The target is the tail completion protein gp17 from Pseudomonadota.

Target sequence: METALRALLASSPAVSALISDTRLQINWGVHPQGVALPALVLNVISDRDNSLHMQGTGGLWQGRVQIDCYGAVYADALALADAAIALLHGHRAAPFALILMDARRDHHDTGAADRPYRIGLDFIINYRRA

Starting minibinder sequence: HHRIYFSQDEVREFYRIIRRAGGRSFREQVLFLSALFLEKVEGASREEAERALDEFMRILRKNFADELSDEQFDRLDREIRELLRRNQ

The predicted pose of the binder on its target:
Amino acid sequence: METALRALLASSPAVSALISDTRLQINWGVHPQGVALPALVLNVISDRDNSLHMQGTGGLWQGRVQIDCYGAVYADALALADAAIALLHGHRAAPFALILMDARRDHHDTGAADRPYRIGLDFIINYRRA
Amino acid sequence: HHRIYFSQDEVREFYRIIRRAGGRSFREQVLFLSALFLEKVEGASREEAERALDEFMRILRKNFADELSDEQFDRLDREIRELLRRNQ
């Protein structure tokens, strides 16, 4: 799930037009120190429904992923969020059975280097685990 | 000619999988069931997929009327039908 989701974002023309280096500026977990903005940070919020109770579906899993869209200015965070939503909402291609955006939250103090503009997106991801 | 995409036993199994997915909101359960349905009808024409959805919903309403409200069934139908339109 994680590798495929990052690759999907990094290969998007709309995302790549907004980020100078998708190898460095799209990360799981944290935004690395010294890496440029705008940037994407992905975090798995839950993936608990990989229990034995799901075995009847042949390995269909459901996760919740938060994608944080960071920008030095609000317009950059917003452009990234719009690009991510356009790419992911309703997406169906292996391994993803269905991705939908569930929630958006804007989180900003000032747009300073240590507190950039941030738009958080929650995606529900139904996917086949190999 | 009617192509058969699933049995009544398969529809019951899909619903029971939702029930086993504890710790999920109703919206998350709807989306999971939607993903299962959409995989089942992959490759079908829009017309065939809509007929399959009508039968899918008929079986669910008949067998689980005491577990979901009419509004919950209507929401499930609407969500899957909208997803069928997007994936044309």
């Amino acid at each position: 799930m994680e590798t495929a989701l990052r690759a999907l974002l990094a290969s998007s023309p709309a995302v790549s037009a907004l980020i100078s280096d998708t190898r460095l500026q799209i990360n799981w977990g944290v935004h690395p120190q010294g890496v440029a903005l705008p940037a994407l940070v992905l975090n798995v919020i839950s993936d608990r429904d990989n229990s034995l109770h799901m075995q009847g579906t042949g390995g269909l899993w459901q996760g919740r992923v938060q994608i944080d869209c960071y920008g030095a200015v609000y317009a950059d965070a917003l452009a990234l969020a719009d690009a991510a939503i356009a790419l992911l909402h309703g997406h169906r291609a292996a391994p993803f059975a269905l991705i939908l955006m569930d929630a958006r939250r804007d989180h900003h103090d000032t747009g300073a280097a240590d507190r950039p503009y941030r738009i958080g997106l929650d995606f529900i991801i139904n996917y086949r685990r190999a | 000619h009617h192509r058969i995409y699933f049995s009544q036993d398969e529809v019951r199994e899909f619903y029971r999988i939702i029930r086993r997915a504890g710790g999920r909101s109703f919206r998350e359960q709807v989306l999971f069931l939607s993903a299962l349905f959409l995989e089942k009808v992959e490759g079908a024409s829009r017309e065939e997929a809509e007929r399959a959805l009508d039968e899918f919903m008929r079986i669910l309403r008949k067998n689980f009327a005491d577990e979901l409200s009419d509004e919950q069934f209507d929401r499930l139908d609407r969500e899957i039908r909208e997803l069928l339109r997007r994936n044309q």

All structures and binding effects described here are computed predictions, not measurements.

The first round makes the swap F32S in the binder's second helix, and the modelled interaction gets stronger. With Phe32 the binder has no reliable placement on the target, whereas with Ser32 it docks and hydrogen-bonds to the target's loop residue Asn50. The rigid aromatic ring may have been hard to fit there. F32S is kept.

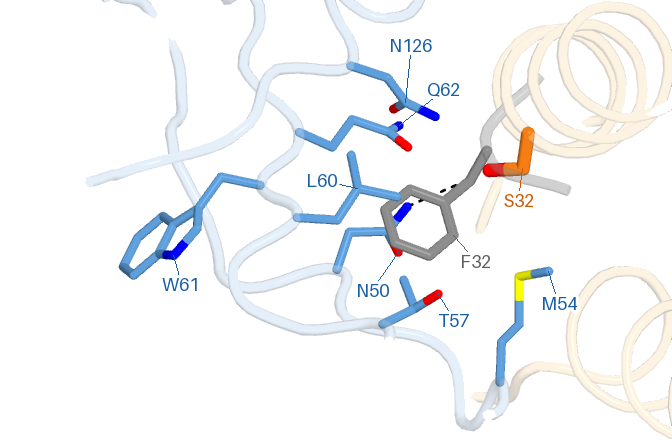
F32S near Asn50, Leu60 and Gln62, with the old side chain gray, the new one orange and the target's residues blue. In every panel, a dashed line is a polar contact in that particular model; only those that persist from model to model count as bonds in the text.

Round 2 combines E28V/L31A, both in helix 2, and is predicted to be harmless, with no real gain. Glu28 had formed a salt bridge with the target's Arg48 and rested against Gln62; uncharged Val28 only grazes Gln62 and Ile124. Leu31 had spread across target residues including Leu98, Leu100 and Ile124, while Ala31 packs against Ile124 and makes a backbone hydrogen bond to Asn126. The separate effects are unresolved here, and neither swap is kept.

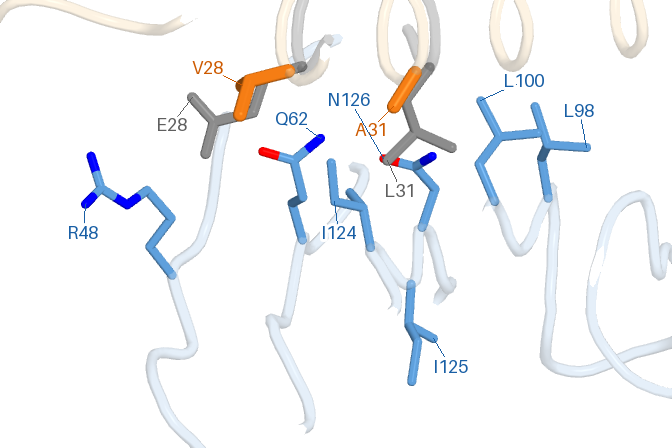
E28V/L31A with the target's Arg48, Gln62, Ile124 and Asn126.

In round 3, S34L/A35D is predicted to bind worse, and the binder no longer docks reliably. In helix 2, Ser34 had only brushed the target's Leu98, while Ala35 packed against it. Pressing a carboxylate against leucine is usually costly, although the larger Leu34 could also be responsible. The pair is dropped.

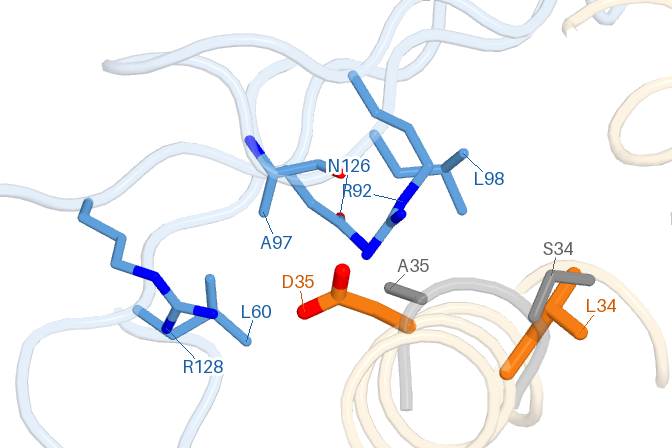
S34L/A35D beside the target's Ala97, Leu98 and Asn126.

Round 4 tries D9L/I17M/E28Q, which is predicted to be very harmful and leaves no dependable pose. In helix 1, Asp9 had no lasting target contact and Ile17 lay against the target's Leu52. Gln28 keeps the shape of glutamate but lacks the charge that paired with the target's Arg48. That loss may contribute, but it cannot be separated from the other swaps, and all are discarded.

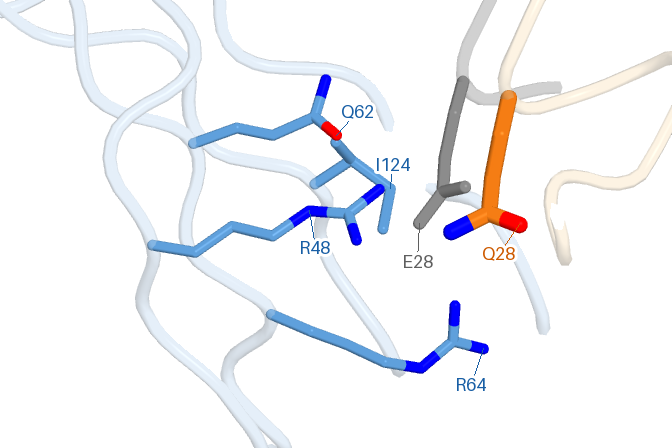
E28Q near the target's Arg48, Gln62 and Arg64.

With R24K/E42R/L83M in round 5, the modelled interaction gets much weaker and the binder's placement becomes uncertain. Arg24 in helix 2 had hydrogen-bonded to the target's Asn50, and Leu83 in helix 4 had packed against Leu98 and Leu100. The binder's loop residue Glu42 had formed a salt bridge with the target's Arg92, so its charge reversal is a plausible, though unisolated, cause. The set is rejected.

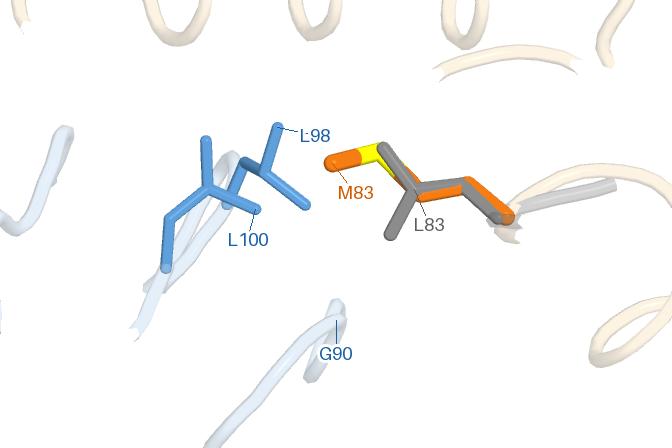
L83M, laid onto the earlier design's pose, with the target's Gly90, Leu98 and Leu100.

Round 6 tests L31A alone, and it is predicted to be helpful. Ala31 gives up the broad reach of leucine but still packs against the target's Leu100 and Ile124, and gains a backbone hydrogen bond to Asn126. The smaller side chain probably lets the helix sit closer to the target's strands. The binder's Glu28 also moves its salt bridge from Arg48 to Arg64. Comparison with round 2 suggests that E28V had cancelled this benefit. L31A joins the best design so far.

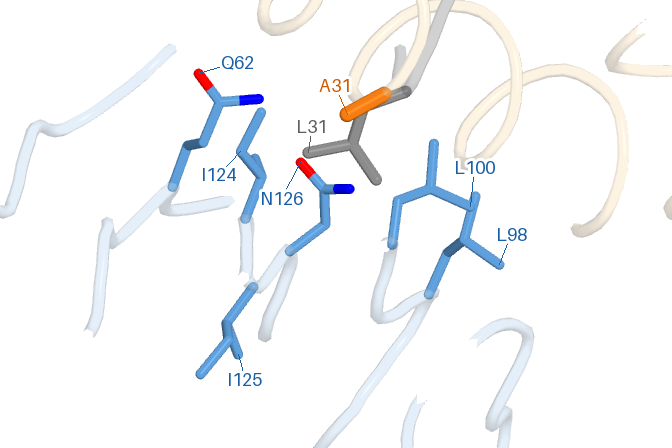
L31A facing the target's Leu100, Ile124 and Asn126.

Round 7 introduces R16Q/G23E/V30N/E39W, and the design is predicted to bind worse. In helix 1, Gln16 loses the hydrogen bonds that arginine made to the target backbone at Asn50 and Ser51. In helix 2, Trp39 replaces a salt bridge to the target's Arg128 with glancing contacts, and Asn30 loses a faint touch on Leu100. Loop position 23 stays out of contact. The pose shifts, and the lost polar pairings may explain the decline. Nothing is retained.

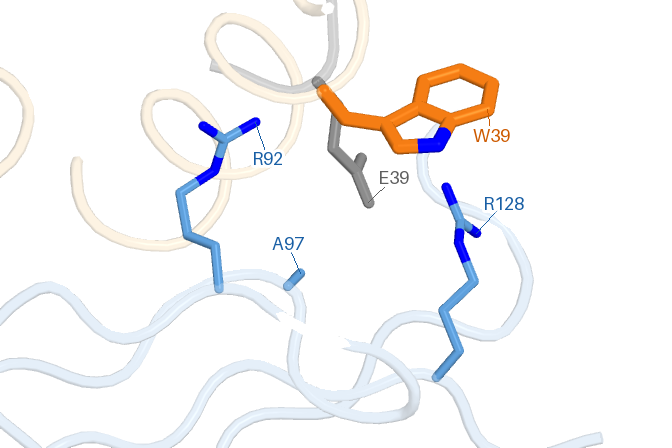
E39W with the target's Arg92, Ala97 and Arg128.

In round 8, R24Q/S25R/S32M, all in helix 2, is predicted to bind better. Met32 trades serine's hydrogen bonds to the target's Asn50 and Gln62 for packing against those residues, Leu60 and Trp61. Gln24 removes a positive charge from beside the target's Arg48 but gives up a hydrogen bond to Asn50, and Arg25 makes no persistent contact. The binder repositions, and its Gln8 in helix 1 now hydrogen-bonds to the target backbone at Ala86, Leu87 and His89. No single swap can be credited, and all are carried forward.

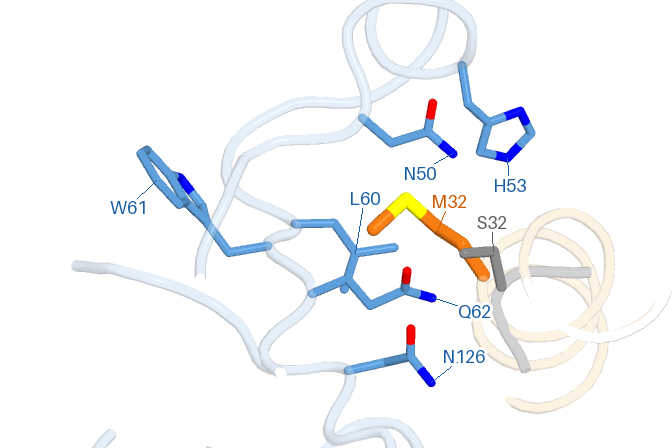
S32M among the target's Asn50, Leu60, Trp61 and Gln62.

Round 9 applies V11T/R27K/A35L/E39A. The modelled interaction gets far weaker, with no trustworthy pose remaining. Val11 in helix 1 had packed against the target's Gly90 and Arg92, and Arg27 had just reached Asp102. Ala35 had nestled against Ala97, Leu98 and Asn126, where leucine may not fit, and Ala39 cannot replace glutamate's salt bridge to Arg128. The set is discarded.

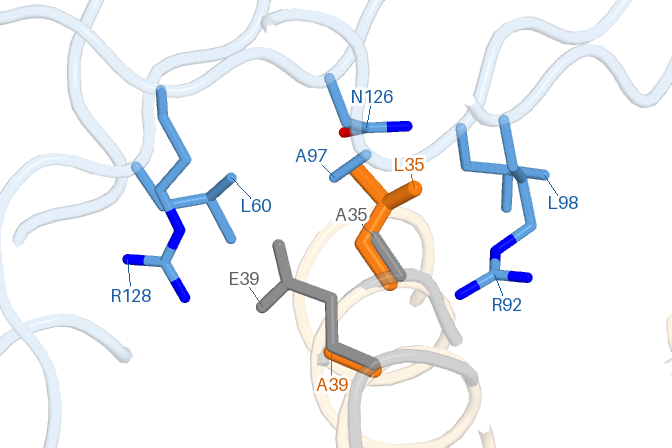
A35L/E39A, laid onto the earlier design's pose, near the target's Ala97, Leu98, Asn126 and Arg128.

L33F, the only swap in round 10, is predicted to be very harmful. Neither side chain at this helix 2 position holds a contact with the target, yet the pose shifts and the binder's Gln8 loses its hydrogen bonds to the target backbone. Direct contacts do not explain this; the ring may disturb the binder's own packing. Leu33 stays.

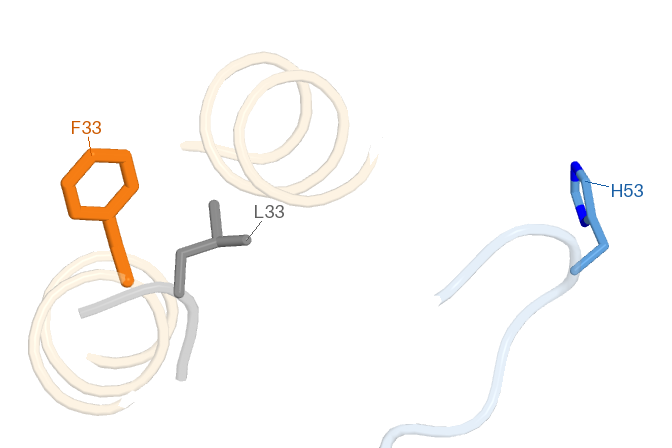
L33F near the target's His53.

Round 11 isolates E39W, and the design is predicted to bind much worse. Trp39 packs against the target's Leu60 and Arg128, but the salt bridge to Arg128 disappears, the binder moves, and its Gln8 again loses hold of the target backbone. Added hydrophobic surface appears to be a poor substitute for the charge pair, so Glu39 remains.

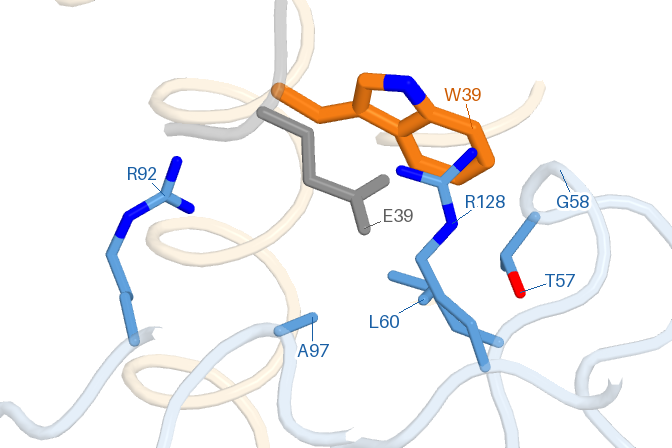
E39W with the target's Leu60, Arg92 and Arg128.

In round 12, A35H makes the modelled interaction much weaker and leaves the binder without a settled position. The methyl group of Ala35 had fitted against the target's Ala97, Leu98 and Asn126. Together with the aspartate and leucine variants, this single swap suggests that there is little room for anything larger, whatever its chemistry. Ala35 is retained.

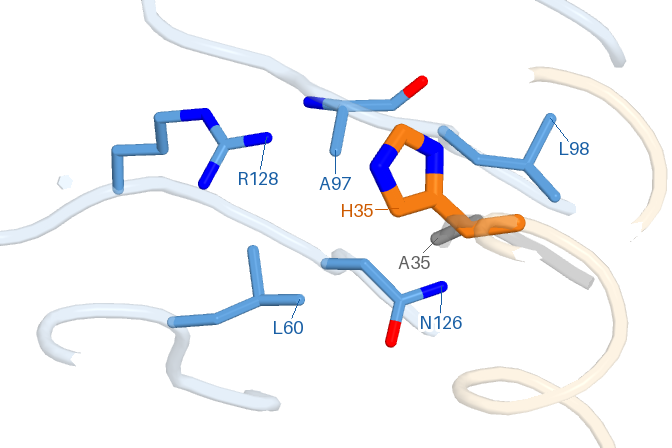
A35H facing the target's Ala97, Leu98 and Asn126.

Round 13 makes M32D, which is predicted to be harmless, leaving binding about the same. Asp32 keeps contact with the target's Asn50 but loses methionine's reach to Leu60, Trp61 and Gln62. Meanwhile the binder's Leu36 and Phe37 gain packing on the target's Met54, perhaps compensating. The broad packing of Met32 thus seems dispensable, but the best design so far is unchanged.

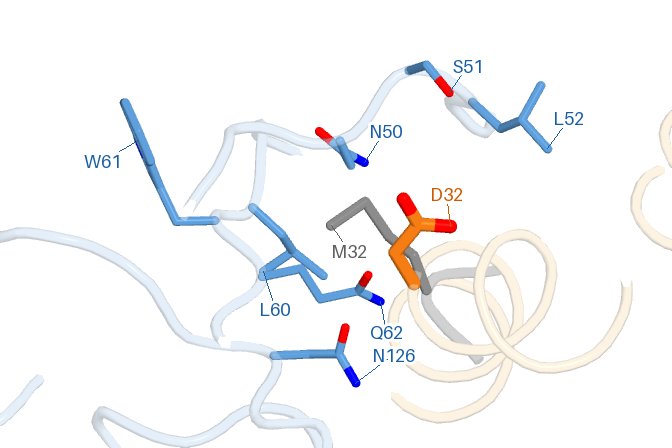
M32D near the target's Asn50, Leu60 and Gln62.

Round 14 pairs Q24R/F56R, and the combination is predicted to be helpful. Gln24 had skimmed the target's Arg64 and Asp102, but the restored Arg24 has no steady contact, and position 56 in helix 3 has none before or after. Elsewhere the binder's Arg27 gains packing on Asp102, while its Arg19 loses a hydrogen bond to that residue's backbone. These changes do not clearly account for the gain. Both swaps are kept.

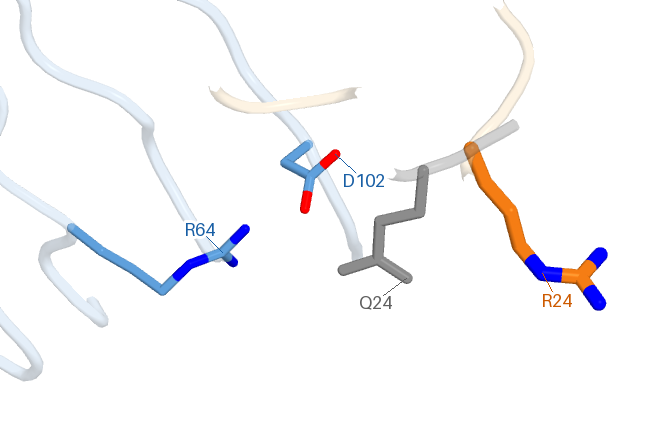
Q24R near the target's Arg64 and Asp102.

With L33F/L36I in round 15, the binder is predicted to bind far worse. In helix 2, Phe33 grazes the target's Met54, and Ile36 keeps leucine's contact with Leu60 while adding Met54. However, the binder's Ala31 loses its backbone hydrogen bond to Asn126, and Glu28 no longer packs on Gln62. Given round 10, Phe33 is the likelier cause. The pair is dropped.

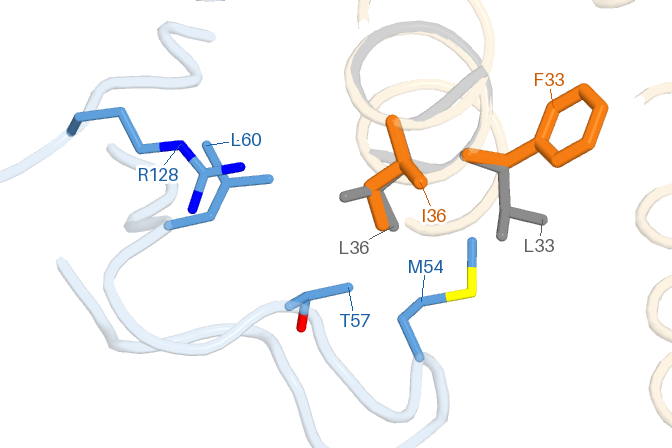
L33F/L36I with the target's Met54, Thr57 and Leu60.

Round 16 brings Q8R/E28M/A31V/E42D, and the modelled interaction gets weaker. Arg8 keeps glutamine's hydrogen bonds to the target backbone at Ala86 and Leu87, loses the one to His89 and adds packing on His91. Asp42 preserves the salt bridge to the target's Arg92. By contrast, Met28 gives up the salt bridge to Arg64, and the branched Val31 loses the backbone hydrogen bond to Asn126. These last two changes are plausible causes, and none of the swaps is adopted.

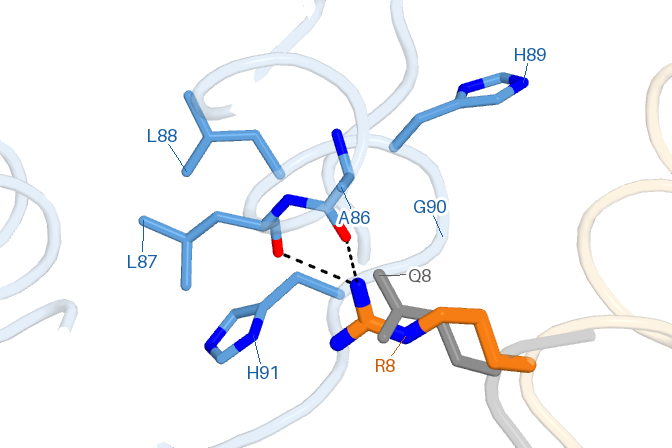
Q8R beside the target's Ala86, Leu87, Gly90 and His91.

In round 17, Q29V/L33F is predicted to be strongly harmful. Neither helix 2 position has a stable target contact before or after. As in round 10, the pose shifts and the binder's Gln8 lets go of the target backbone, again suggesting an indirect effect of Phe33. The pair is rejected.

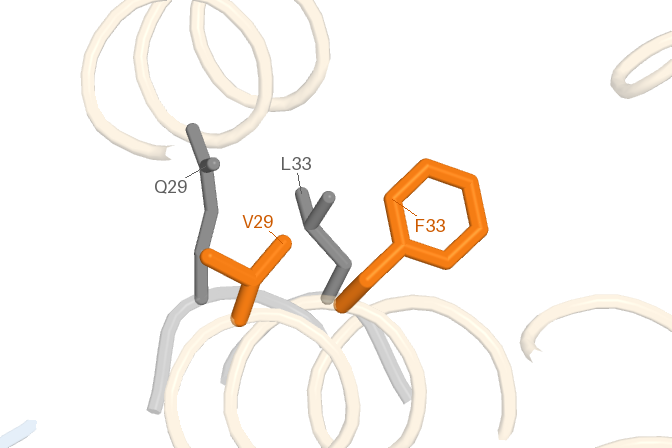
Q29V/L33F, with no target residue close enough to be drawn.

Round 18 combines Q8R/M57F/F73L/N87Y, and the design is predicted to bind better. Arg8 hydrogen-bonds to the target backbone at Ala86 and Leu87, where a helix ends and exposed carbonyls should suit a positive donor. It packs on Gly90 and His91, though glutamine's bond to His89 is lost. Binder position 57 in helix 3 and positions 73 and 87 in helix 4 remain out of contact. The binder's Tyr15 and Arg19 gain hydrogen bonds to the target's Asp102, while Val11 loses its packing on Gly90 and Arg92. Arg8 made the same contacts in round 16, so it cannot be credited alone. All four swaps are kept.

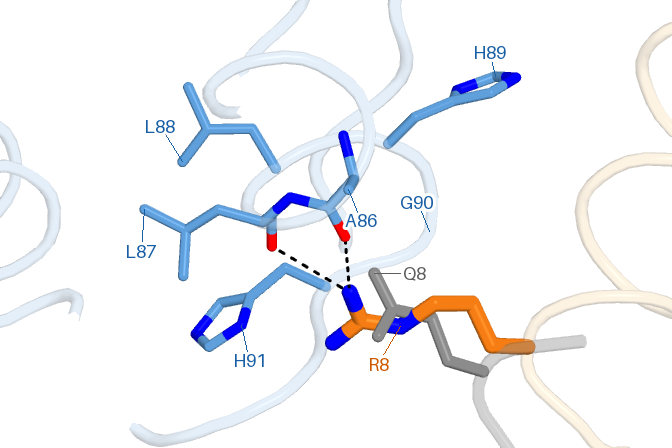
Q8R with the target's Ala86, Leu87, His89, Gly90 and His91.

This last design is the best overall. It differs from the start by Q8R/S25R/L31A/F32M/F56R/M57F/F73L/N87Y, has a confidently modelled interface and is predicted to bind far better.

Final sequence: HHRIYFSRDEVREFYRIIRRAGGRRFREQVAMLSALFLEKVEGASREEAERALDERFRILRKNFADELSDEQLDRLDREIRELLRRYQ

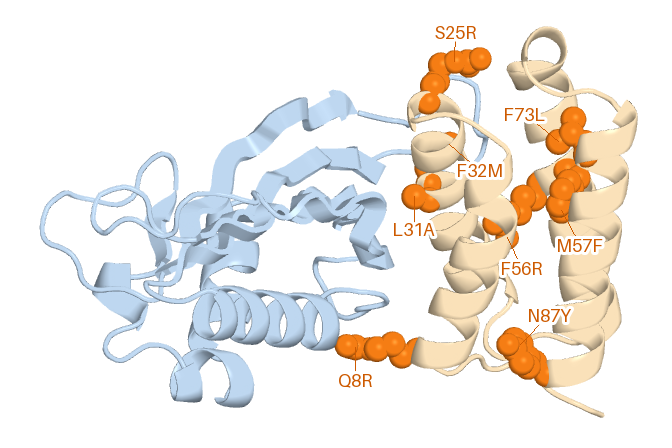
The final complex, with the target pale blue, the binder pale orange and the side chains that differ from the start as orange spheres.

The predictions favor a binder whose second helix lies close against the target's strands, with very small side chains at positions 31 and 35. Ala31 meets the target's Ile124 and Asn126, and Ala35 fits against Ala97, Leu98 and Asn126. Around them, the binder's Leu36 covers the target's Thr57 and Leu60, and Leu38 packs on Arg92 and Leu98. Position 32, next to the target's Asn50, accepts serine, methionine or aspartate, whereas the starting phenylalanine is disfavored.

Acidic binder residues are favored opposite the target's arginines: Glu28 with Arg48 and Arg64, Glu39 with Arg128, and Glu42 with Arg92. The evidence is most direct at position 39, since the others changed only in combinations. In the final model, helix 1 supplies hydrogen-bond donors, with Arg8 and Arg12 engaging the target backbone between Ile85 and His89. The binder's Tyr15, Arg19 and Arg27 converge on the target's Asp102.

The predictions argue against enlarging positions 31 or 35, removing or reversing the acidic charges, and placing phenylalanine at position 33, where the retained leucine ends up against the target's Met54.